Target, the thiosulfate sulfurtransferase GlpE from Usitatibacter: MANAPVVREIPATELKAMFDRGETFELIDVRTRAERSIAEIHGSRLLDQGSYDALTQLDHDTPLVFTCHHGERSRQAAQHFAQLGFENVSNVSDGIDGWSLSVDPGVRRY

Starting binder, a minibinder of 74 residues: MPNPRFSSREEAVAEMERQMRKYGVSREASELIMFRVKLFADEAGDDSEEGLSFYYRFFRRLLQRHLRRRRRRQ

The two are predicted to dock like this:
Amino acid sequence: MANAPVVREIPATELKAMFDRGETFELIDVRTRAERSIAEIHGSRLLDQGSYDALTQLDHDTPLVFTCHHGERSRQAAQHFAQLGFENVSNVSDGIDGWSLSVDPGVRRY
Amino acid sequence: MPNPRFSSREEAVAEMERQMRKYGVSREASELIMFRVKLFADEAGDDSEEGLSFYYRFFRRLLQRHLRRRRRRQ
Repeated sequence: MANAPVVREIPATELKAMFDRGETFELIDVRTRAERSIAEIHGSRLLDQGSYDALTQLDHDTPLVFTCHHGERSRQAAQHFAQLGFENVSNVSDGIDGWSLSVDPGVRRY
Repeated sequence: MPNPRFSSREEAVAEMERQMRKYGVSREASELIMFRVKLFADEAGDDSEEGLSFYYRFFRRLLQRHLRRRRRRQ
């Protein structure tokens, strides 16, 4: 049985570097709507049933980056999309908490 | 067709997992199904008995679709 592509684990500082280099990717926030109302990473989209359907229609070479609060929920989402056939999937291993601490202190911690 | 009643998300998930084992759903397919169920439940945000019943019915639709697709591939 063939294994899904490996999900890359990246720190929030690498996500910042990807933005700074002008890389094209989908940044997906897998937290709840309530959590997103507290704080969010600019340029991210919330994963819900509608955005899930939209993402599954993308070409499988589309770069996807997943984030949540600390990286655990988003790792599961990243693995899910890798199993669907996406070839370029990354998880922000320290989540929005790491983004707040290391990149943008204006993003509220909770 | 029985419509089980759940008092917690944990109870509902346990029953969904039991059914997937009953029908021989692989671990990988079970994870795919449960991802969609969790996304649905998180979006709805209602863990009352009625809300859990909705999550269970959504799970049942996904399970039946999986079993139909598996049959065609065999």

The site on GlpE is built from helices and loops. The helices supply Arg33, Gln49, Tyr52, Asp53, Thr56, Arg73, Gln76, Ala77, His80 and Leu84, and the loops supply Val30, Arg31, Thr32, Leu47 and Asp48. All structures and binding effects described here are computed, and only experiments could confirm them.

Each design alters the parent sequence, meaning the best binder up to that point. The first parent is the starting binder, which cannot be placed reliably on the target.

## Design 1

The changes p.Phe35Met/p.Leu39Lys put a flexible chain in place of an aromatic ring and a positive charge in place of a hydrophobic group. Both are in the binder's second helix, where neither original residue has a known partner. The pair is disfavored by the calculation. The binder's position stays uncertain, so no contact can account for the result.

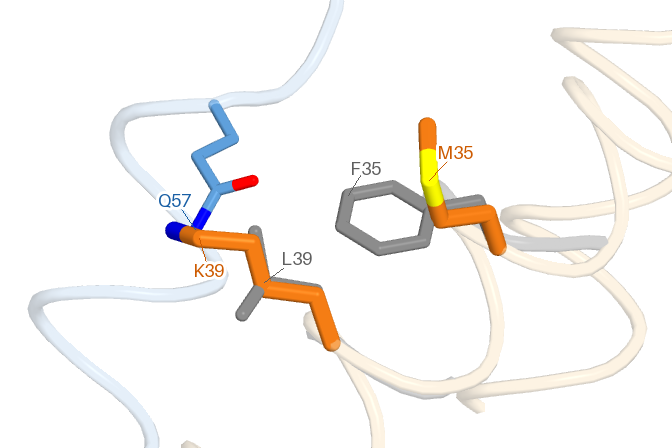
Close-up of p.Phe35Met/p.Leu39Lys with the old binder laid onto the new pose, showing old side chains in gray, new ones in orange and target Gln57 in blue. Each close-up shows one of several predicted models, with close polar atoms joined by dashes; the text counts only contacts that most of the models share.

## Design 2

Binder Phe35, with no assignable contacts, becomes a smaller, branched residue in p.Phe35Ile. This is predicted to impair binding, and the pose remains unresolved. Isoleucine suits helices less well than many hydrophobic residues, which may play a part.

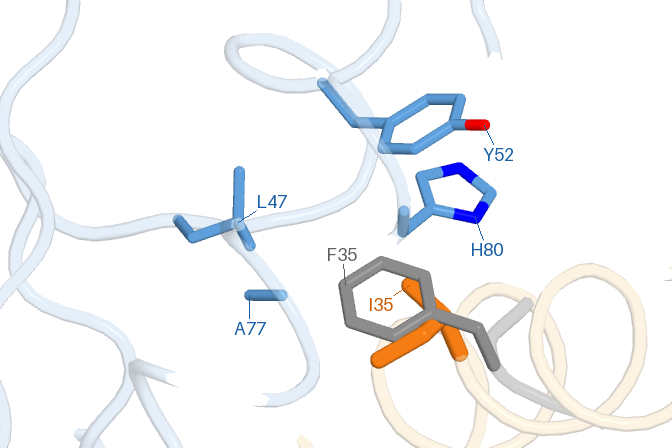
The p.Phe35Ile change with target Leu47, Tyr52, Ala77 and His80.

## Design 3

With p.Phe35Tyr, the same unplaced ring is kept and given a hydroxyl group. The change is predicted to be deleterious. No trustworthy interface emerges to explain why even this close relative of phenylalanine fares worse.

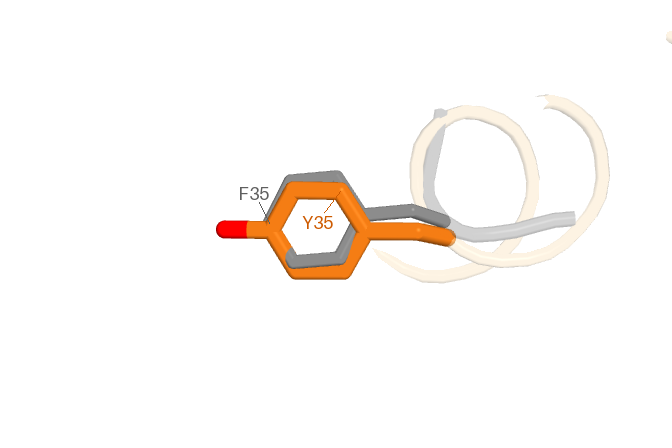
The p.Phe35Tyr change, old binder overlaid on the new pose, with no target residue near enough to draw.

## Design 4

The change p.Glu43Met removes a negative charge farther along the second helix, where the glutamate has no established partner. The calculation disfavors it. Added hydrophobic surface does not settle the binder on the target, and the cause of the decline is unclear.

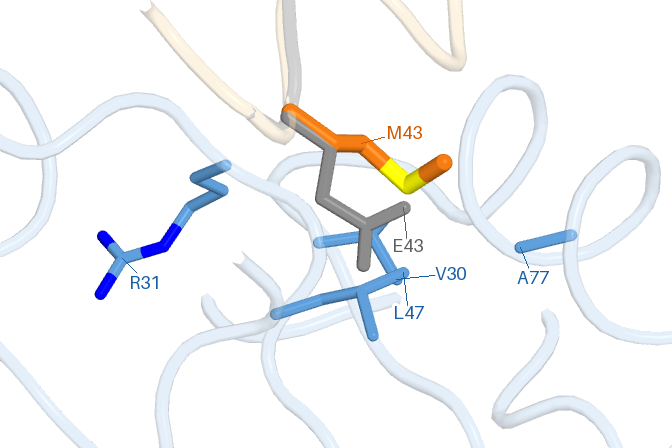
The p.Glu43Met change beside target Val30, Arg31, Leu47 and Ala77, with the old binder superimposed on the new pose.

## Design 5

In p.Phe40Ile/p.Glu43Phe, the second helix loses a ring at one position and gains one about a turn later. Neither old residue has defined contacts. Together the changes are predicted to impair binding. The placement is again too uncertain to suggest a reason.

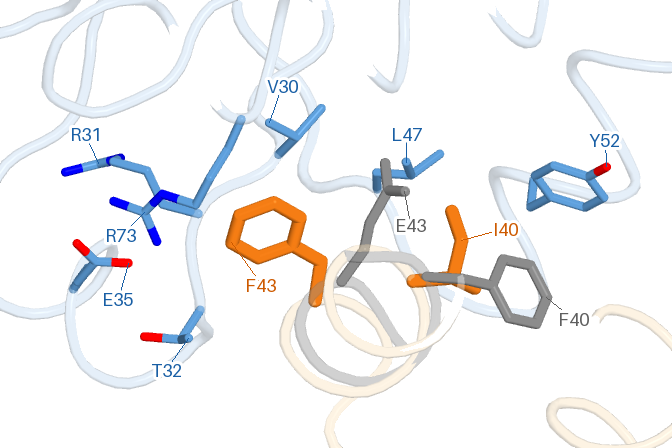
The p.Phe40Ile/p.Glu43Phe changes near target Val30, Arg31, Thr32, Leu47, Tyr52 and Arg73, old binder overlaid on the new pose.

## Design 6

The set p.Leu32Asn/p.Phe40Asn/p.Glu43Tyr makes two hydrophobic positions of the second helix polar and an acidic one aromatic. None has a known partner in the parent sequence. The combination is disfavored by the calculation. It yields no dependable pose, and the three effects cannot be separated.

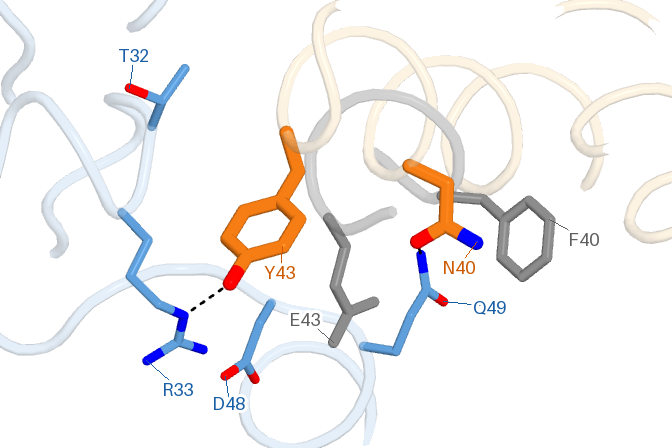
The p.Phe40Asn/p.Glu43Tyr changes with target Thr32, Arg33, Asp48 and Gln49.

## Design 7

The change p.Leu32His gives the second helix a polar ring in place of a leucine with no assignable contacts. It is predicted to improve binding greatly, and this design becomes the parent sequence.

The binder now has a well-defined position. Its His32 donates or accepts a hydrogen bond with target Tyr52 and lies against target Tyr52, Thr56 and Leu84. Histidine probably suits this partly polar patch because it offers both a flat packing surface and a directional bond, which leucine cannot make. Asparagine here gave no such result in design 6, although other changes accompanied it.

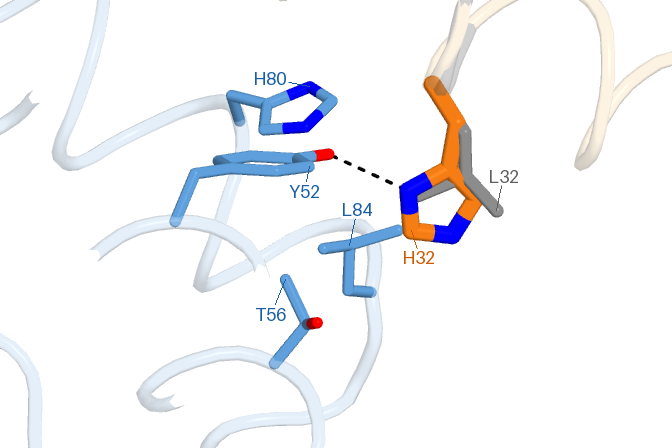
The p.Leu32His change among target Tyr52, Thr56, His80 and Leu84, with the old binder laid onto the new pose.

## Design 8

Next come p.Glu31Asn/p.Phe54Gly. Binder Glu31, in the second helix, only grazes target His80 and Gln83, while Phe54, in the third, makes no lasting contact with GlpE. The pair is predicted to be beneficial and is carried forward.

Binder Asn31 just brushes target His80, Gly54 stays out of the interface, and His32 loses its packing against target Tyr52. These contacts do not explain the gain, which could come from either change.

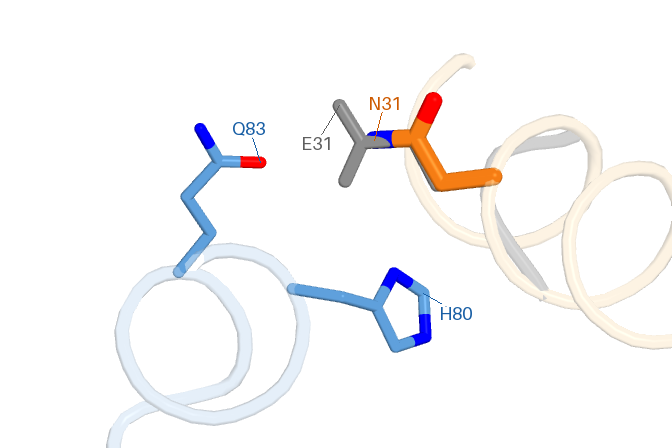
The p.Glu31Asn change next to target His80 and Gln83.

## Design 9

The change p.Arg36Leu replaces a well-connected residue of the second helix. Binder Arg36 hydrogen-bonds to target Gln49, including through a backbone group, rests against Gln49 and Tyr52, and forms a salt bridge with Asp53. Leucine is predicted to destabilize the complex severely.

The binder adopts another pose, with Leu36 against target Tyr52 and His80. A short nonpolar side chain can neither pair with the aspartate nor donate hydrogen bonds, so the loss of this polar anchor is the likely cause.

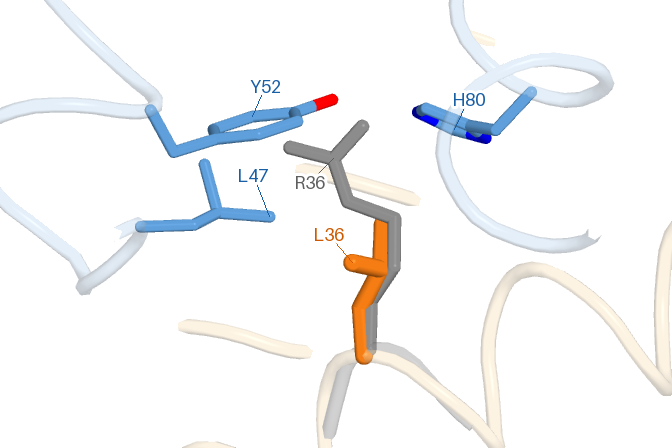
The p.Arg36Leu change with target Leu47, Tyr52 and His80, old binder overlaid on the new pose.

## Design 10

Binder Phe58, in the third helix, leans on target Gln49, and p.Phe58Leu trims it to a smaller hydrophobic residue. This change is disfavored by the calculation.

Leu58 no longer holds a contact with the target, and binder Arg36 also stops packing against Gln49. Binder His32 gains packing with target Tyr52 and Thr56, but evidently not enough to compensate. The phenyl ring may be needed to reach the glutamine and support the arginine's fit against it.

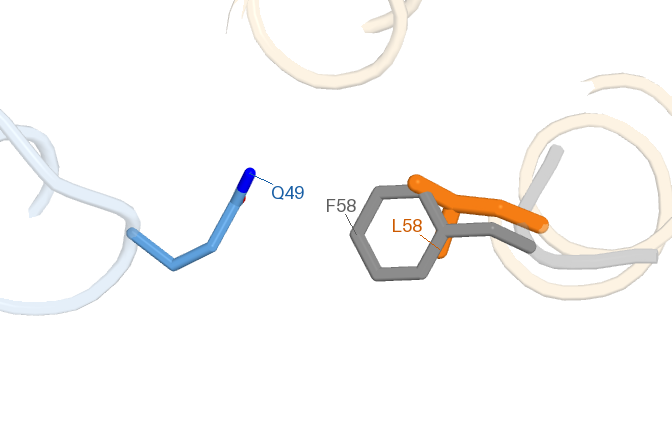
The p.Phe58Leu change beside target Gln49.

## Design 11

Three leucines enter with p.Met20Leu/p.Glu28Leu/p.Asp42Leu. Binder Met20, in the first helix, and Glu28, in the second, have no persistent target contacts, and Asp42, also in the second, only skims target Thr32. The set is predicted to stabilize the complex and becomes the new parent sequence.

Binder Leu42 settles against target Val30 and Thr32, Leu28 lightly meets target Leu84, and Leu20 remains outside the interface. Binder His32 recovers its packing with target Tyr52. Leucine plausibly fits the loop's methyl groups better than a carboxylate does, and it also favors helices, but no design isolates any of the three changes.

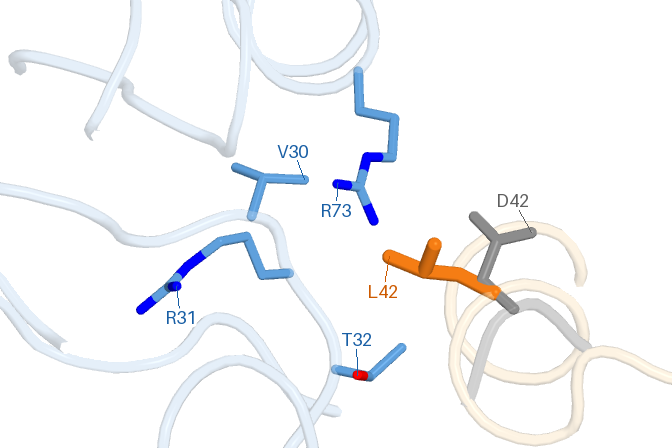
The p.Asp42Leu change with target Val30, Arg31, Thr32 and Arg73.

## Design 12

The changes p.Arg36Gln/p.Phe58Glu affect two binder residues that meet target Gln49. Phe58 rests on it, while Arg36 hydrogen-bonds to it and also engages target Tyr52 and Asp53. A large loss of binding is predicted.

The binder can no longer be placed with confidence. Glutamine can form hydrogen bonds but lacks arginine's reach and charge, and glutamate substitutes an acid for the ring. Both changes probably cost something, given designs 9 and 10.

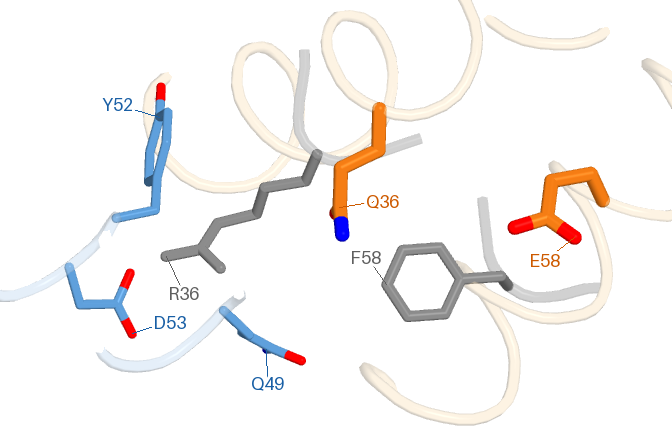
The p.Arg36Gln/p.Phe58Glu changes near target Gln49, Tyr52 and Asp53.

## Design 13

In p.Phe40Trp/p.Phe58Ser, one ring grows and another is removed. Binder Phe40 makes only glancing contact with target Gln49, whereas Phe58 sits firmly against it. The calculation strongly disfavors the pair.

Binder Trp40 now lies against Gln49 and Glu43 gains a salt bridge with target Arg33, but Ser58 falls out of contact. The new interactions apparently cannot replace the ring at position 58, although the tryptophan may carry a cost of its own.

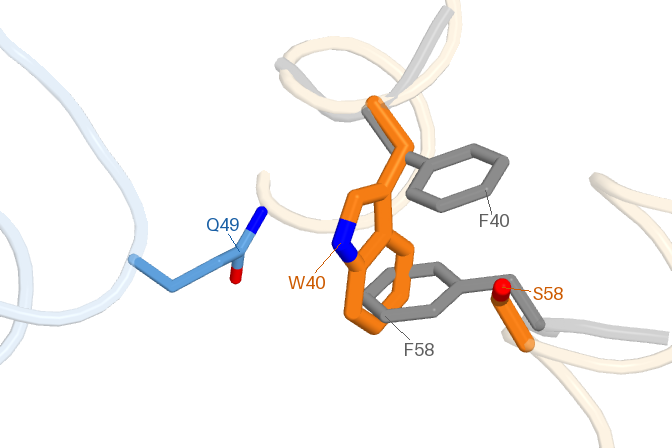
The p.Phe40Trp/p.Phe58Ser changes around target Gln49.

## Design 14

The set p.Phe40Ser/p.Glu43Tyr/p.Phe58Ser alters the same two phenylalanines, one grazing target Gln49 and one resting on it. It also replaces binder Glu43, which lies along target Thr32 and Arg33 and hydrogen-bonds to the Arg33 backbone. The design is predicted to be highly deleterious.

Binder Ser40 still skims Gln49, but Ser58 makes no stable contact. Tyr43 meets target Val30 without the backbone bond, and binder Leu42 loses both target Val30 and Thr32. The bulky tyrosine may crowd the leucine off the loop, adding to the loss at position 58.

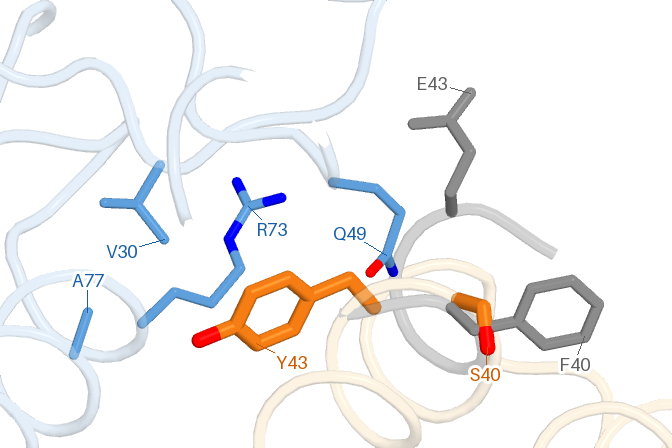
The p.Phe40Ser/p.Glu43Tyr changes with target Val30, Gln49, Arg73 and Ala77, old binder superimposed on the new pose.

## Design 15

The pair p.Ala12Met/p.His32Leu enlarges a first-helix residue that has no regular target contact and restores the original leucine at position 32. Binder His32 hydrogen-bonds to target Tyr52 and nestles among Tyr52, Thr56 and Leu84. These changes are predicted to impair binding sharply.

The pose shifts, leaving binder Leu32 against target Glu72 and Met12 still off the interface. Since design 7 tested the reverse change at position 32 alone, losing the histidine is the likelier cause.

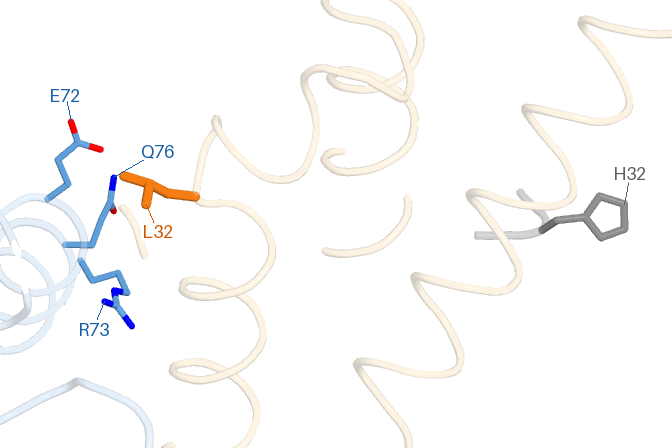
The p.His32Leu change near target Glu72, Arg73 and Gln76, with the old binder laid onto the new pose.

## Design 16

With p.Lys38Leu/p.Leu39Asp, neighboring positions in the second helix trade charged and hydrophobic character. Binder Lys38 just reaches target Gln76, and Leu39 fits against target Leu47 and Tyr52. The pair is predicted to destabilize the complex greatly.

The binder takes a different pose, in which Leu38 contacts target Tyr52 and His80 and Asp39 has no lasting partner. A carboxylate is costly to bury against leucine and an aromatic ring, so the helix may be repositioning to present its new leucine instead.

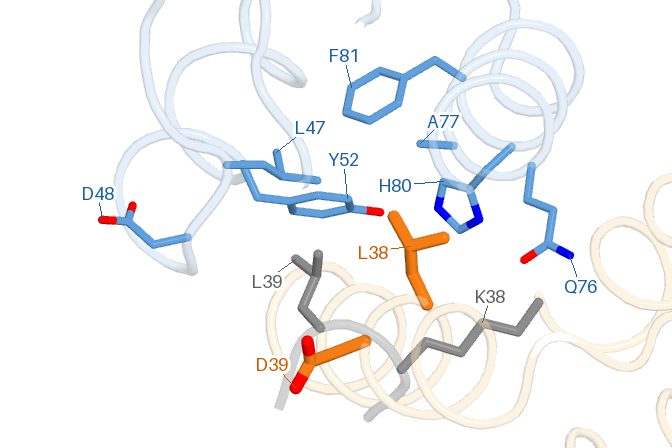
The p.Lys38Leu/p.Leu39Asp changes with target Leu47, Asp48, Tyr52, Gln76, Ala77, His80 and Phe81.

## Design 17

The changes p.Phe35Asn/p.Glu43His/p.Phe58Leu touch three parts of the interface. Binder Phe35 sits among target Leu47, Tyr52, Ala77 and His80, Glu43 engages target Thr32 and Arg33, and Phe58 covers target Gln49. The set is heavily disfavored by the calculation.

No reliable pose survives. A small polar asparagine probably cannot fill the space that Phe35 occupies, but the blame is shared: Leu58 is already unfavorable alone, and histidine may not reproduce the glutamate's backbone bond.

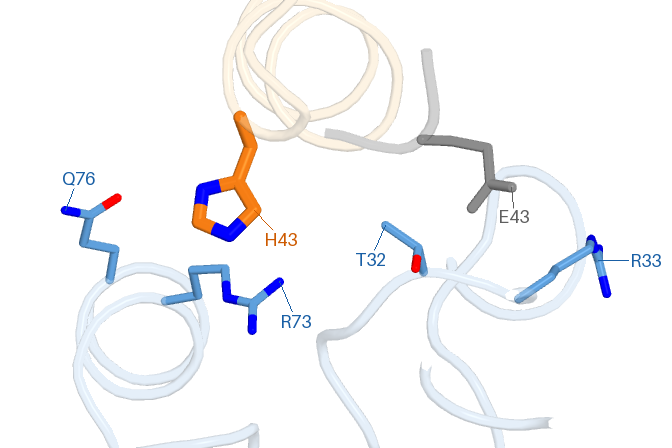
The p.Glu43His change with target Thr32, Arg33, Arg73 and Gln76, the variant overlaid on the earlier design's pose.

## Final design and target preferences

Design 11 is the best overall. It carries p.Met20Leu/p.Glu28Leu/p.Glu31Asn/p.Leu32His/p.Asp42Leu/p.Phe54Gly, has a confidently modelled interface, and is predicted to bind far better than the starting binder.

Final sequence: MPNPRFSSREEAVAEMERQLRKYGVSRLASNHIMFRVKLFALEAGDDSEEGLSGYYRFFRRLLQRHLRRRRRRQ

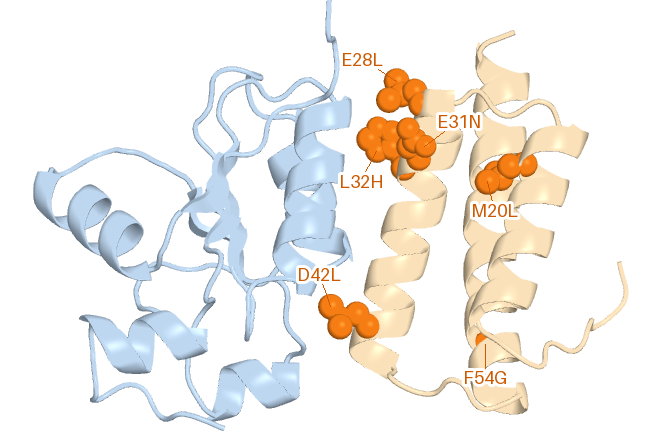
The whole final complex, with the target in pale blue, the binder in pale orange and side chains that differ from the start as orange spheres.

The predictions favor a binder that lays one face of its second helix across target Tyr52. Single changes give the clearest support for three binder positions. Position 32 prefers histidine, which can both pack and hydrogen-bond at Tyr52. Position 36 prefers arginine, long and positive enough to engage target Gln49 and Asp53. Position 58, on the third helix, prefers a phenyl ring against Gln49.

The remaining preferences rest on the modelled contacts and on less direct comparisons. Binder Phe35 and Leu39 provide hydrophobic cover for target Leu47 and Tyr52, with Phe35 extending to Ala77 and His80. Binder Leu42 meets target Val30 and Thr32, and Glu43 accepts a hydrogen bond from the target Arg33 backbone.

The calculations argue against leucine at binder position 32, an uncharged residue at 36 and a smaller one at 58. Designs that replace Phe35, put a charge at 39 or give up Glu43 are also disfavored. New contacts at one spot are not predicted to make up for losing these anchors.